Biochemist: The target is a SiaC family regulatory phosphoprotein domain-containing protein from Salinivirgaceae, possibly just one domain of it. We have a nanobody as the binder.

Target sequence: MKPLTIKATRQSPEIYLDAEDGIMKFTGKSRPEDALLFYEPVITWIKQYANNPQPQTKVVFNLEYFNSSTTKVFKSFFECLCQIKEQAKALIIEWHYHEDDEDMQDVGEELASLYGLPFTFIAYNS

Starting nanobody: QVQLVETGGGLVQPGGSLRLSCTASGFTGKIRLMTWYRQAPGKQRELVAVIVPRLDMTNYTDSVRGRFTISRDNTKNMVYLQMNSLKPEDTAVYYCNVNYINSWGQGTQVTVSS

Predicted starting complex, target first:
């Protein structure tokens, strides 16, 4: 599979997906005008990867903000992560949040609980 | 001091439907997630459905996906479980929970007849 790279904008995150290394990284802010359109290639890529994942997959969420339309997209994404976990492949999920952003930490905990996924919570201060 | 009250169980034929209700009272603090569990005789209590109110997102155990729907009423602090296409394997006592607390109601018996 080819790597997928999307550069960040004020409204959308930087995204880096690499099947050879088993790496998925999301960095920045997510409030695209049309979240389904923006994330369609990302979800398509991740669905294909989840059919034959690497022995270890590392996912890094470093989102300063995301809106409710992005949350709907997370459903498809986390379902794919559950598929990887069901294949008994190693799955490392890092949830980065600013130490002062209790709401972002809480959302990460809620998503981890909702899907039964193993999140590592990493606070930063800039 | 938290009280969980489940209602709506009963006896139903295979293929039938039931709607369970749960009220949580005496809870102080933010309800971050609401859950339904079930326990069949001689088995461990198992998770059935979960809803996260902040995200308006739900998830289900595989054996009920597509048949059961968890929902809530923001104004009444209530959570529901709509159970369709019921099977004998769904026979159990059903319990609700909030925030995974270690406190349980009496549950409501669901029996799918054979």
């Amino acid at each position: 599979m080819k790597p997928l790279t999307i550069k960040a904008t004020r409204q959308s995150p930087e995204i880096y997906l690499d099947a050879e290394d088993g790496i998925m990284k999301f960095t920045g802010k997510s409030r695209p005008e049309d979240a389904l359109l923006f994330y369609e290639p990302v979800i398509t890529w991740i669905k294909q990867y989840a059919n034959n994942p690497q022995p270890q997959t590392k996912v890094v969420f470093n989102l300063e903000y995301f809106n409710s339309s992005t949350t709907k997209v997370f459903k498809s994404f986390f379902e794919c992560l559950c598929q990887i976990k069901e294949q008994a492949k190693a799955l490392i999920i890092e949830w980065h949040y600013h130490e002062d952003d209790e709401d972002m930490q809480d959302v990460g905990e809620e998503l981890a609980s909702l899907y039964g996924l193993p999140f590592t919570f990493i606070a930063y201060n800039s | 001091q938290v009280q969980l009250v489940e209602t709506g169980g009963g006896l139903v034929q295979p293929g039938g439907s039931l709607r369970l209700s749960c009220t949580a009272s005496g809870f102080t603090g933010k309800i971050r997630l609401m859950t339904w569990y079930r326990q069949a005789p001689g088995k461990q209590r198992e998770l059935v459905a979960v809803i996260v109110p902040r995200l308006d997102m739900t998830n289900y155990t595989d054996s009920v996906r597509g048949r059961f729907t968890i929902s809530r009423d923001n104004t009444k602090n209530m959570v529901y479980l709509q159970m369709n296409s019921l099977k004998p394997e769904d026979t159990a006592v059903y319990y609700c929970n909030v925030n995974y607390i270690n406190s349980w109601g009496q549950g409501t018996q669901v029996t799918v007849s054979s």

What is the site like?

Structural biologist: It is helical, with acidic Asp103, Asp106, Glu109 and Glu110 beside Thr71, Val107, Leu111, Ser113, Leu114 and Tyr115. Numbering is sequential along each chain, without an antibody scheme. All structures and effects here are computed predictions, plausible but unverified by measurement.

Biochemist: Each candidate mutates the incumbent, the best nanobody so far. How does Val52Ile with Met57Glu and Ile101Tyr compare with the start?

Structural biologist: Its predicted affinity falls far short, and no reliable pose emerges. In CDR2, Val52 rests on target Glu110 and Leu114, and Met57 on a patch including Leu111, Leu114 and Tyr115. Ile101 in CDR3 has no steady contact. A charge may suit that greasy patch poorly, though the mutations cannot be separated.

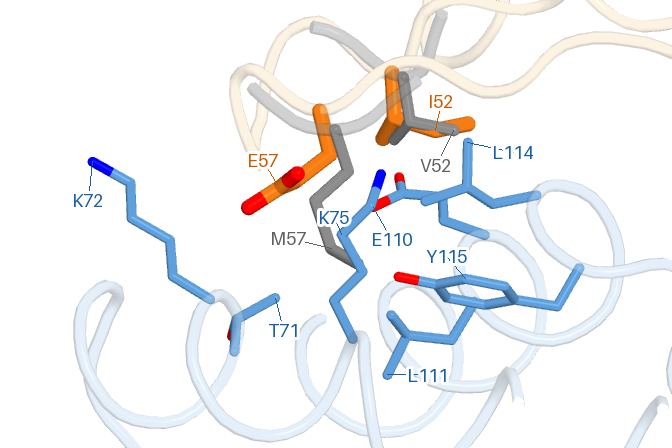
Met57Glu and Val52Ile near target Glu110, Leu111, Leu114 and Tyr115, with old side chains gray, new ones orange and target residues blue. Throughout, dashed lines are the polar contacts of just the one model drawn; some don't hold up in repeat predictions, and the text doesn't count them.

Biochemist: Will Val52Ile with Tyr100Gly engage the target more strongly?

Structural biologist: No, less strongly, by prediction. Ile52 keeps valine's partners, while Gly100 gives up tyrosine's faint touch on target Ser113. Such small contact changes leave the drop unexplained.

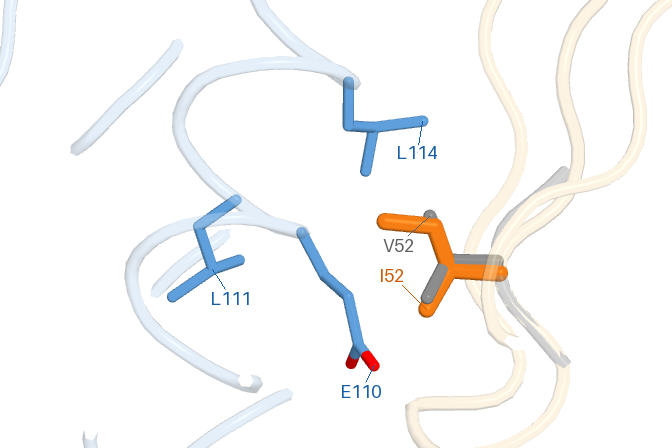
Val52Ile beside target Glu110, Leu111 and Leu114.

Biochemist: Do Arg32Gln, Leu33Ile and Tyr100His together weaken the hold?

Structural biologist: No, the modelled hold becomes firmer, making this the incumbent. In CDR1, Gln32 trades salt bridges to target Asp106, Glu109 and Glu110 for a hydrogen bond to Glu110. Ile33 lies against Glu110 and Ser113, and His100 hydrogen-bonds to Ser113, which both old residues only grazed. That closer fit may outweigh the lost bridges and some lost CDR2 packing.

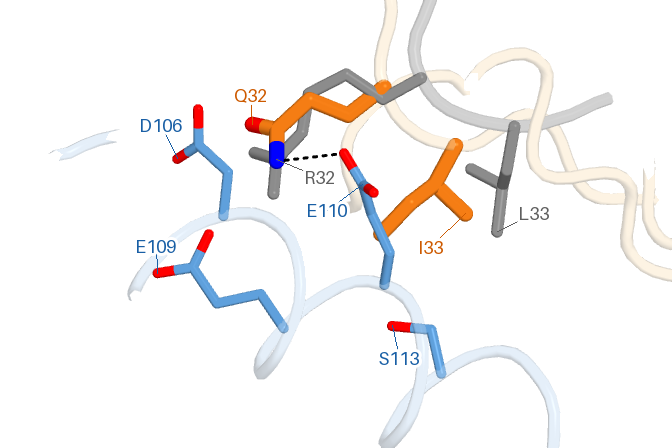
Arg32Gln and Leu33Ile with target Asp106, Glu109, Glu110 and Ser113.

Biochemist: How do Gln32Leu, Val52Ile and Arg54Gly look for binding?

Structural biologist: Very poor: predicted binding collapses, with no dependable pose. Leucine cannot make Gln32's hydrogen bond, and glycine cannot replace the salt bridges from CDR2's Arg54 to target Asp103, Asp106 and Glu110. Both changes plausibly leave the acidic patch short of partners.

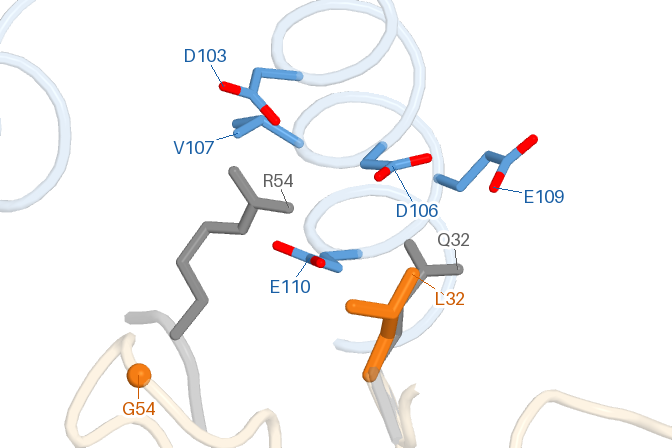
Gln32Leu and Arg54Gly near target Asp103, Asp106 and Glu110, with the variant laid onto the earlier pose.

Biochemist: How does His100Asn compare with the incumbent?

Structural biologist: Their computed affinities match closely, so the incumbent stays. Asparagine loses histidine's packing against target Ser113 but keeps the hydrogen bond, suggesting the ring is dispensable.

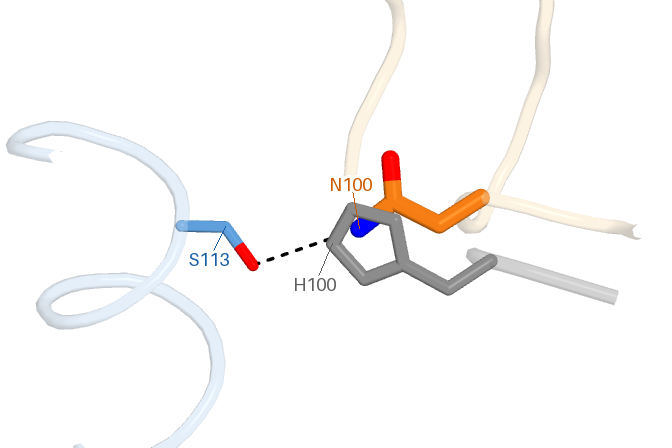
His100Asn beside target Ser113.

Biochemist: Will Lys30Pro, Ile33Leu and His100Asn engage more strongly?

Structural biologist: No, about as strongly in the prediction, and none is kept. CDR1 position 30 has no steady contact either way. Leu33 loses target Glu110 and Asn100 loses Ser113, but new contacts from binder Leu55 and Met57 may compensate.

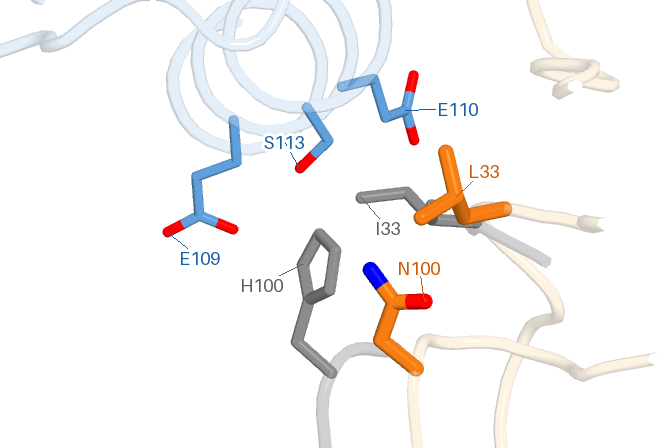
Ile33Leu and His100Asn near target Glu109, Glu110 and Ser113.

Biochemist: Does Val50Ile with Arg54Glu reduce the hold?

Structural biologist: Yes, the predicted hold drops sharply, and no pose is convincing. Val50 in CDR2 touches target Leu114, and isoleucine keeps it hydrophobic. Glu54, however, would put a negative charge among the three carboxylates that arginine pairs with, so repulsion is the likelier cause.

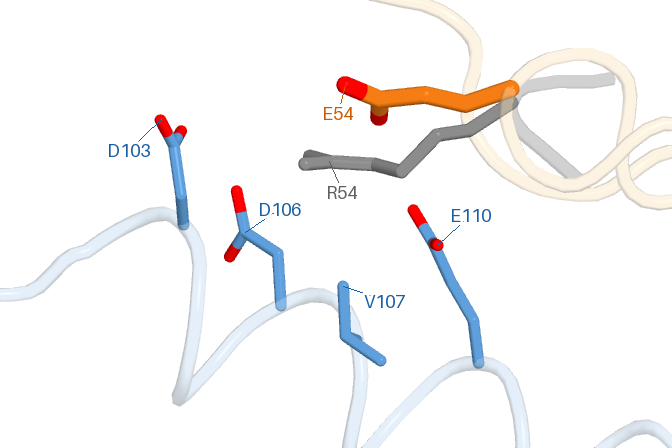
Arg54Glu with target Asp103, Asp106, Val107 and Glu110.

Biochemist: How does Val50Ile look alone?

Structural biologist: Promising: predicted binding improves, and it becomes the incumbent. The extra carbon reaches target Ser113 while keeping Leu114, probably filling spare space, and binder Met57 regains target Tyr115. This also points to Arg54Glu as the previous candidate's problem.

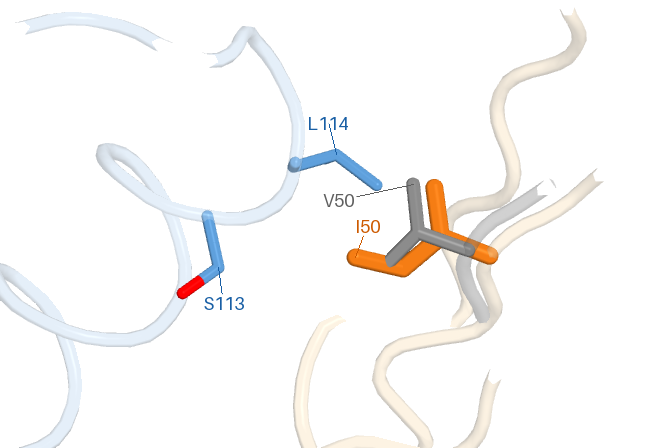
Val50Ile against target Ser113 and Leu114.

Biochemist: How does Ile33Val with Arg54Leu and Leu55Ala compare?

Structural biologist: It falls far below the incumbent in computed affinity, without a trustworthy pose. Leu54 cannot form salt bridges. The other mutations shorten side chains that meet the target, Ile33 at Glu110 and Leu55 at Thr71 and Leu111. Any of these losses could contribute.

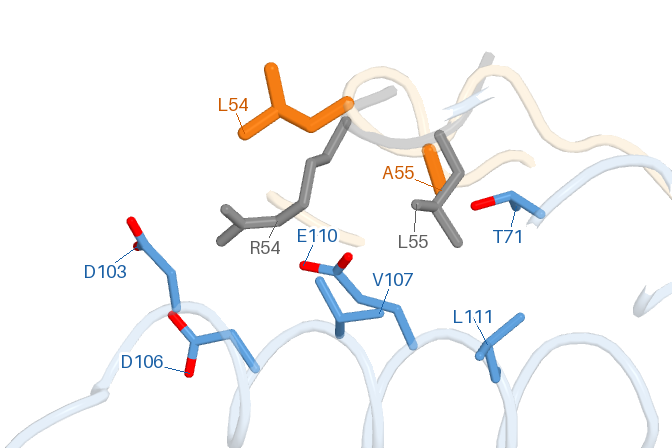
Arg54Leu and Leu55Ala near target Thr71, Asp103, Glu110 and Leu111, with the variant laid onto the earlier pose.

Biochemist: Will His100Lys engage more strongly?

Structural biologist: No, predicted strength is about the same, so histidine stays. Lysine merely brushes target Ser113, suggesting that histidine's hydrogen bond there is worth little.

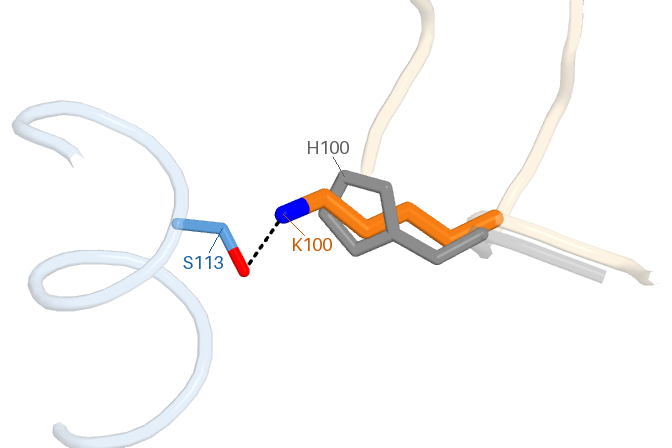
His100Lys beside target Ser113.

Biochemist: Do Ile33Arg, Arg54Lys and Asn59Ile loosen the hold?

Structural biologist: Yes, the modelled hold is greatly reduced, with no credible pose. Lys54 keeps the charge but lacks arginine's broad, branched tip for bridging several acids. Arg33 puts a long, charged chain where isoleucine packs, and Ile59 cannot make the side-chain hydrogen bond that CDR2's Asn59 can offer target Leu114's backbone. No single mutation can be blamed.

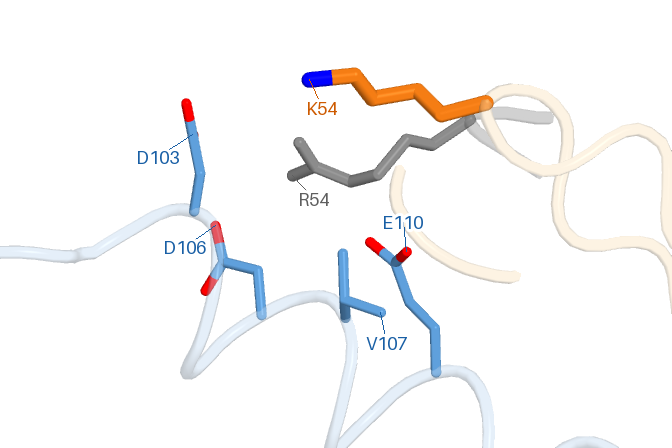
Arg54Lys near target Asp103, Asp106 and Glu110, with the variant laid onto the earlier pose.

Biochemist: How does Ile33Leu with His100Tyr look?

Structural biologist: Unremarkable, with predicted binding essentially unchanged, and the incumbent stands. Leu33 gives up target Glu110 and binder Lys30 loses a salt bridge to Asp106. Tyr100 both hydrogen-bonds to Ser113 and leans on it, perhaps balancing those losses.

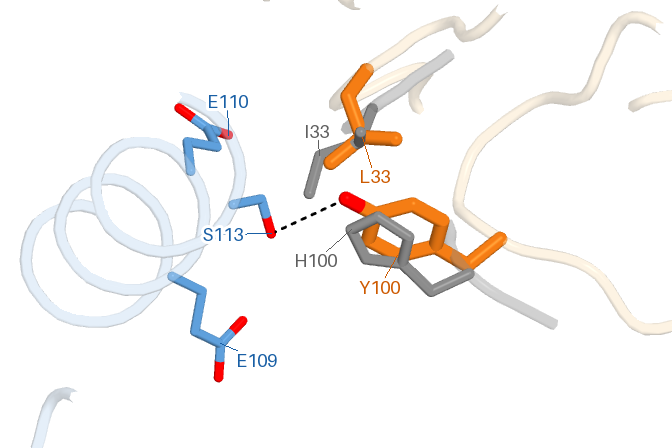
Ile33Leu and His100Tyr near target Glu109, Glu110 and Ser113.

Biochemist: How does Gln32Arg with Met57Gly compare?

Structural biologist: It outperforms the incumbent in predicted affinity and replaces it. Arg32 restores salt bridges to target Asp106, Glu109 and Glu110, although binder Lys30 and Arg54 lose theirs to Asp106. Gly57 surrenders methionine's packing on Leu114 and Tyr115, while binder Leu55 gains Glu110 and Leu114. Better charge pairing, room for Leu55, or both could explain the gain.

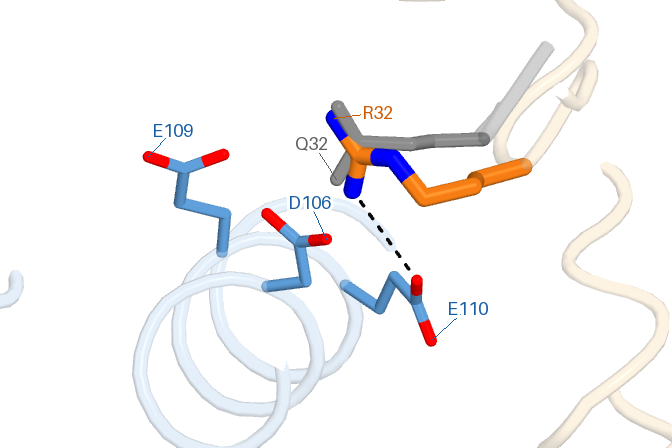
Gln32Arg with target Asp106, Glu109 and Glu110.

Biochemist: Will Ile33Asn engage more strongly?

Structural biologist: No, far less strongly, according to the prediction. Isoleucine sits against target Glu110 and Ser113, whereas asparagine only skims Ser113. Neighbouring Arg32 also loses its bridges to Asp106 and Glu110, and gains elsewhere do not compensate. A hydrophobic residue at 33 may both pack and help position that arginine.

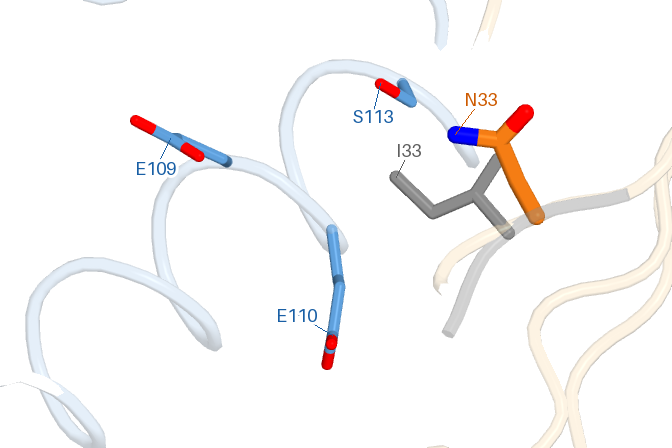
Ile33Asn near target Glu109, Glu110 and Ser113.

Biochemist: Does Ile33Met with Ile50Val reduce the hold?

Structural biologist: Yes, the computed hold is weaker. Met33 keeps target Glu110 but swaps Ser113 for Glu109, and Val50 retains only Leu114. Both thus leave Ser113, and undoing the earlier gain at position 50 probably contributes.

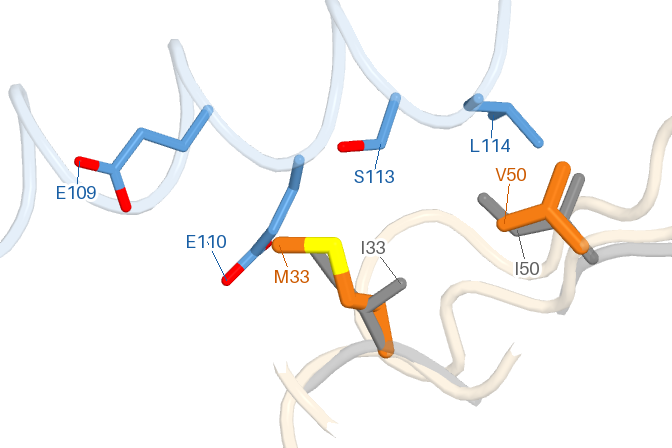
Ile33Met and Ile50Val with target Glu109, Glu110, Ser113 and Leu114.

Biochemist: How do Ile33Phe, Gly57Leu and His100Arg look?

Structural biologist: Very poor: predicted binding deteriorates badly and the pose shifts. Phe33 and Arg100 make no steady target contact, and Leu57 only grazes Thr71. Binder Arg32 loses its bridge to Glu110, and Leu55 comes off Glu110 and Leu114. Three larger side chains may be more than the old arrangement can accommodate.

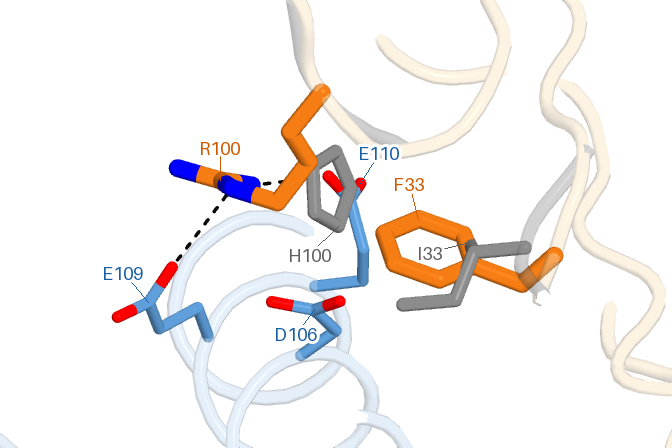
Ile33Phe and His100Arg near target Asp106, Glu109 and Glu110, with the old binder laid onto the new pose.

Biochemist: Which design is best overall?

Structural biologist: The one carrying Leu33Ile, Val50Ile, Met57Gly and Tyr100His, with Arg32 restored. It is predicted to bind far better than the start, through a confidently modelled interface.

Final nanobody: QVQLVETGGGLVQPGGSLRLSCTASGFTGKIRIMTWYRQAPGKQRELVAIIVPRLDGTNYTDSVRGRFTISRDNTKNMVYLQMNSLKPEDTAVYYCNVNHINSWGQGTQVTVSS

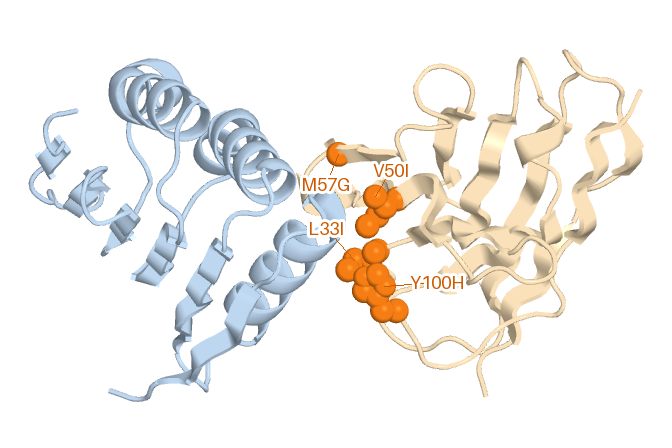
The whole final complex, with the target pale blue, the binder pale orange and side chains that differ from the start as orange spheres.

Biochemist: So what does this target want from a binder?

Structural biologist: The predictions favor arginines facing the acidic patch: binder Arg32 against Asp106, Glu109 and Glu110, and Arg54 against Asp103 and Glu110. Glutamine is workable at 32, but every candidate replacing Arg54 fares much worse, always alongside other mutations.

They also favor medium-sized aliphatic side chains, Ile33, Ile50, Val52 and Leu55, over target Glu110, Leu111, Ser113 and Leu114, with binder Asn59 bonding to Leu114's backbone. Position 57 can be glycine, at least alongside Arg32, and position 100 accepts histidine, asparagine, lysine or tyrosine.

They argue against negative charge at 54, asparagine at 33 and shortening Ile50. Less certainly, because these come only in combinations, they disfavor isoleucine at 52, glutamate at 57 and bulky residues at 33.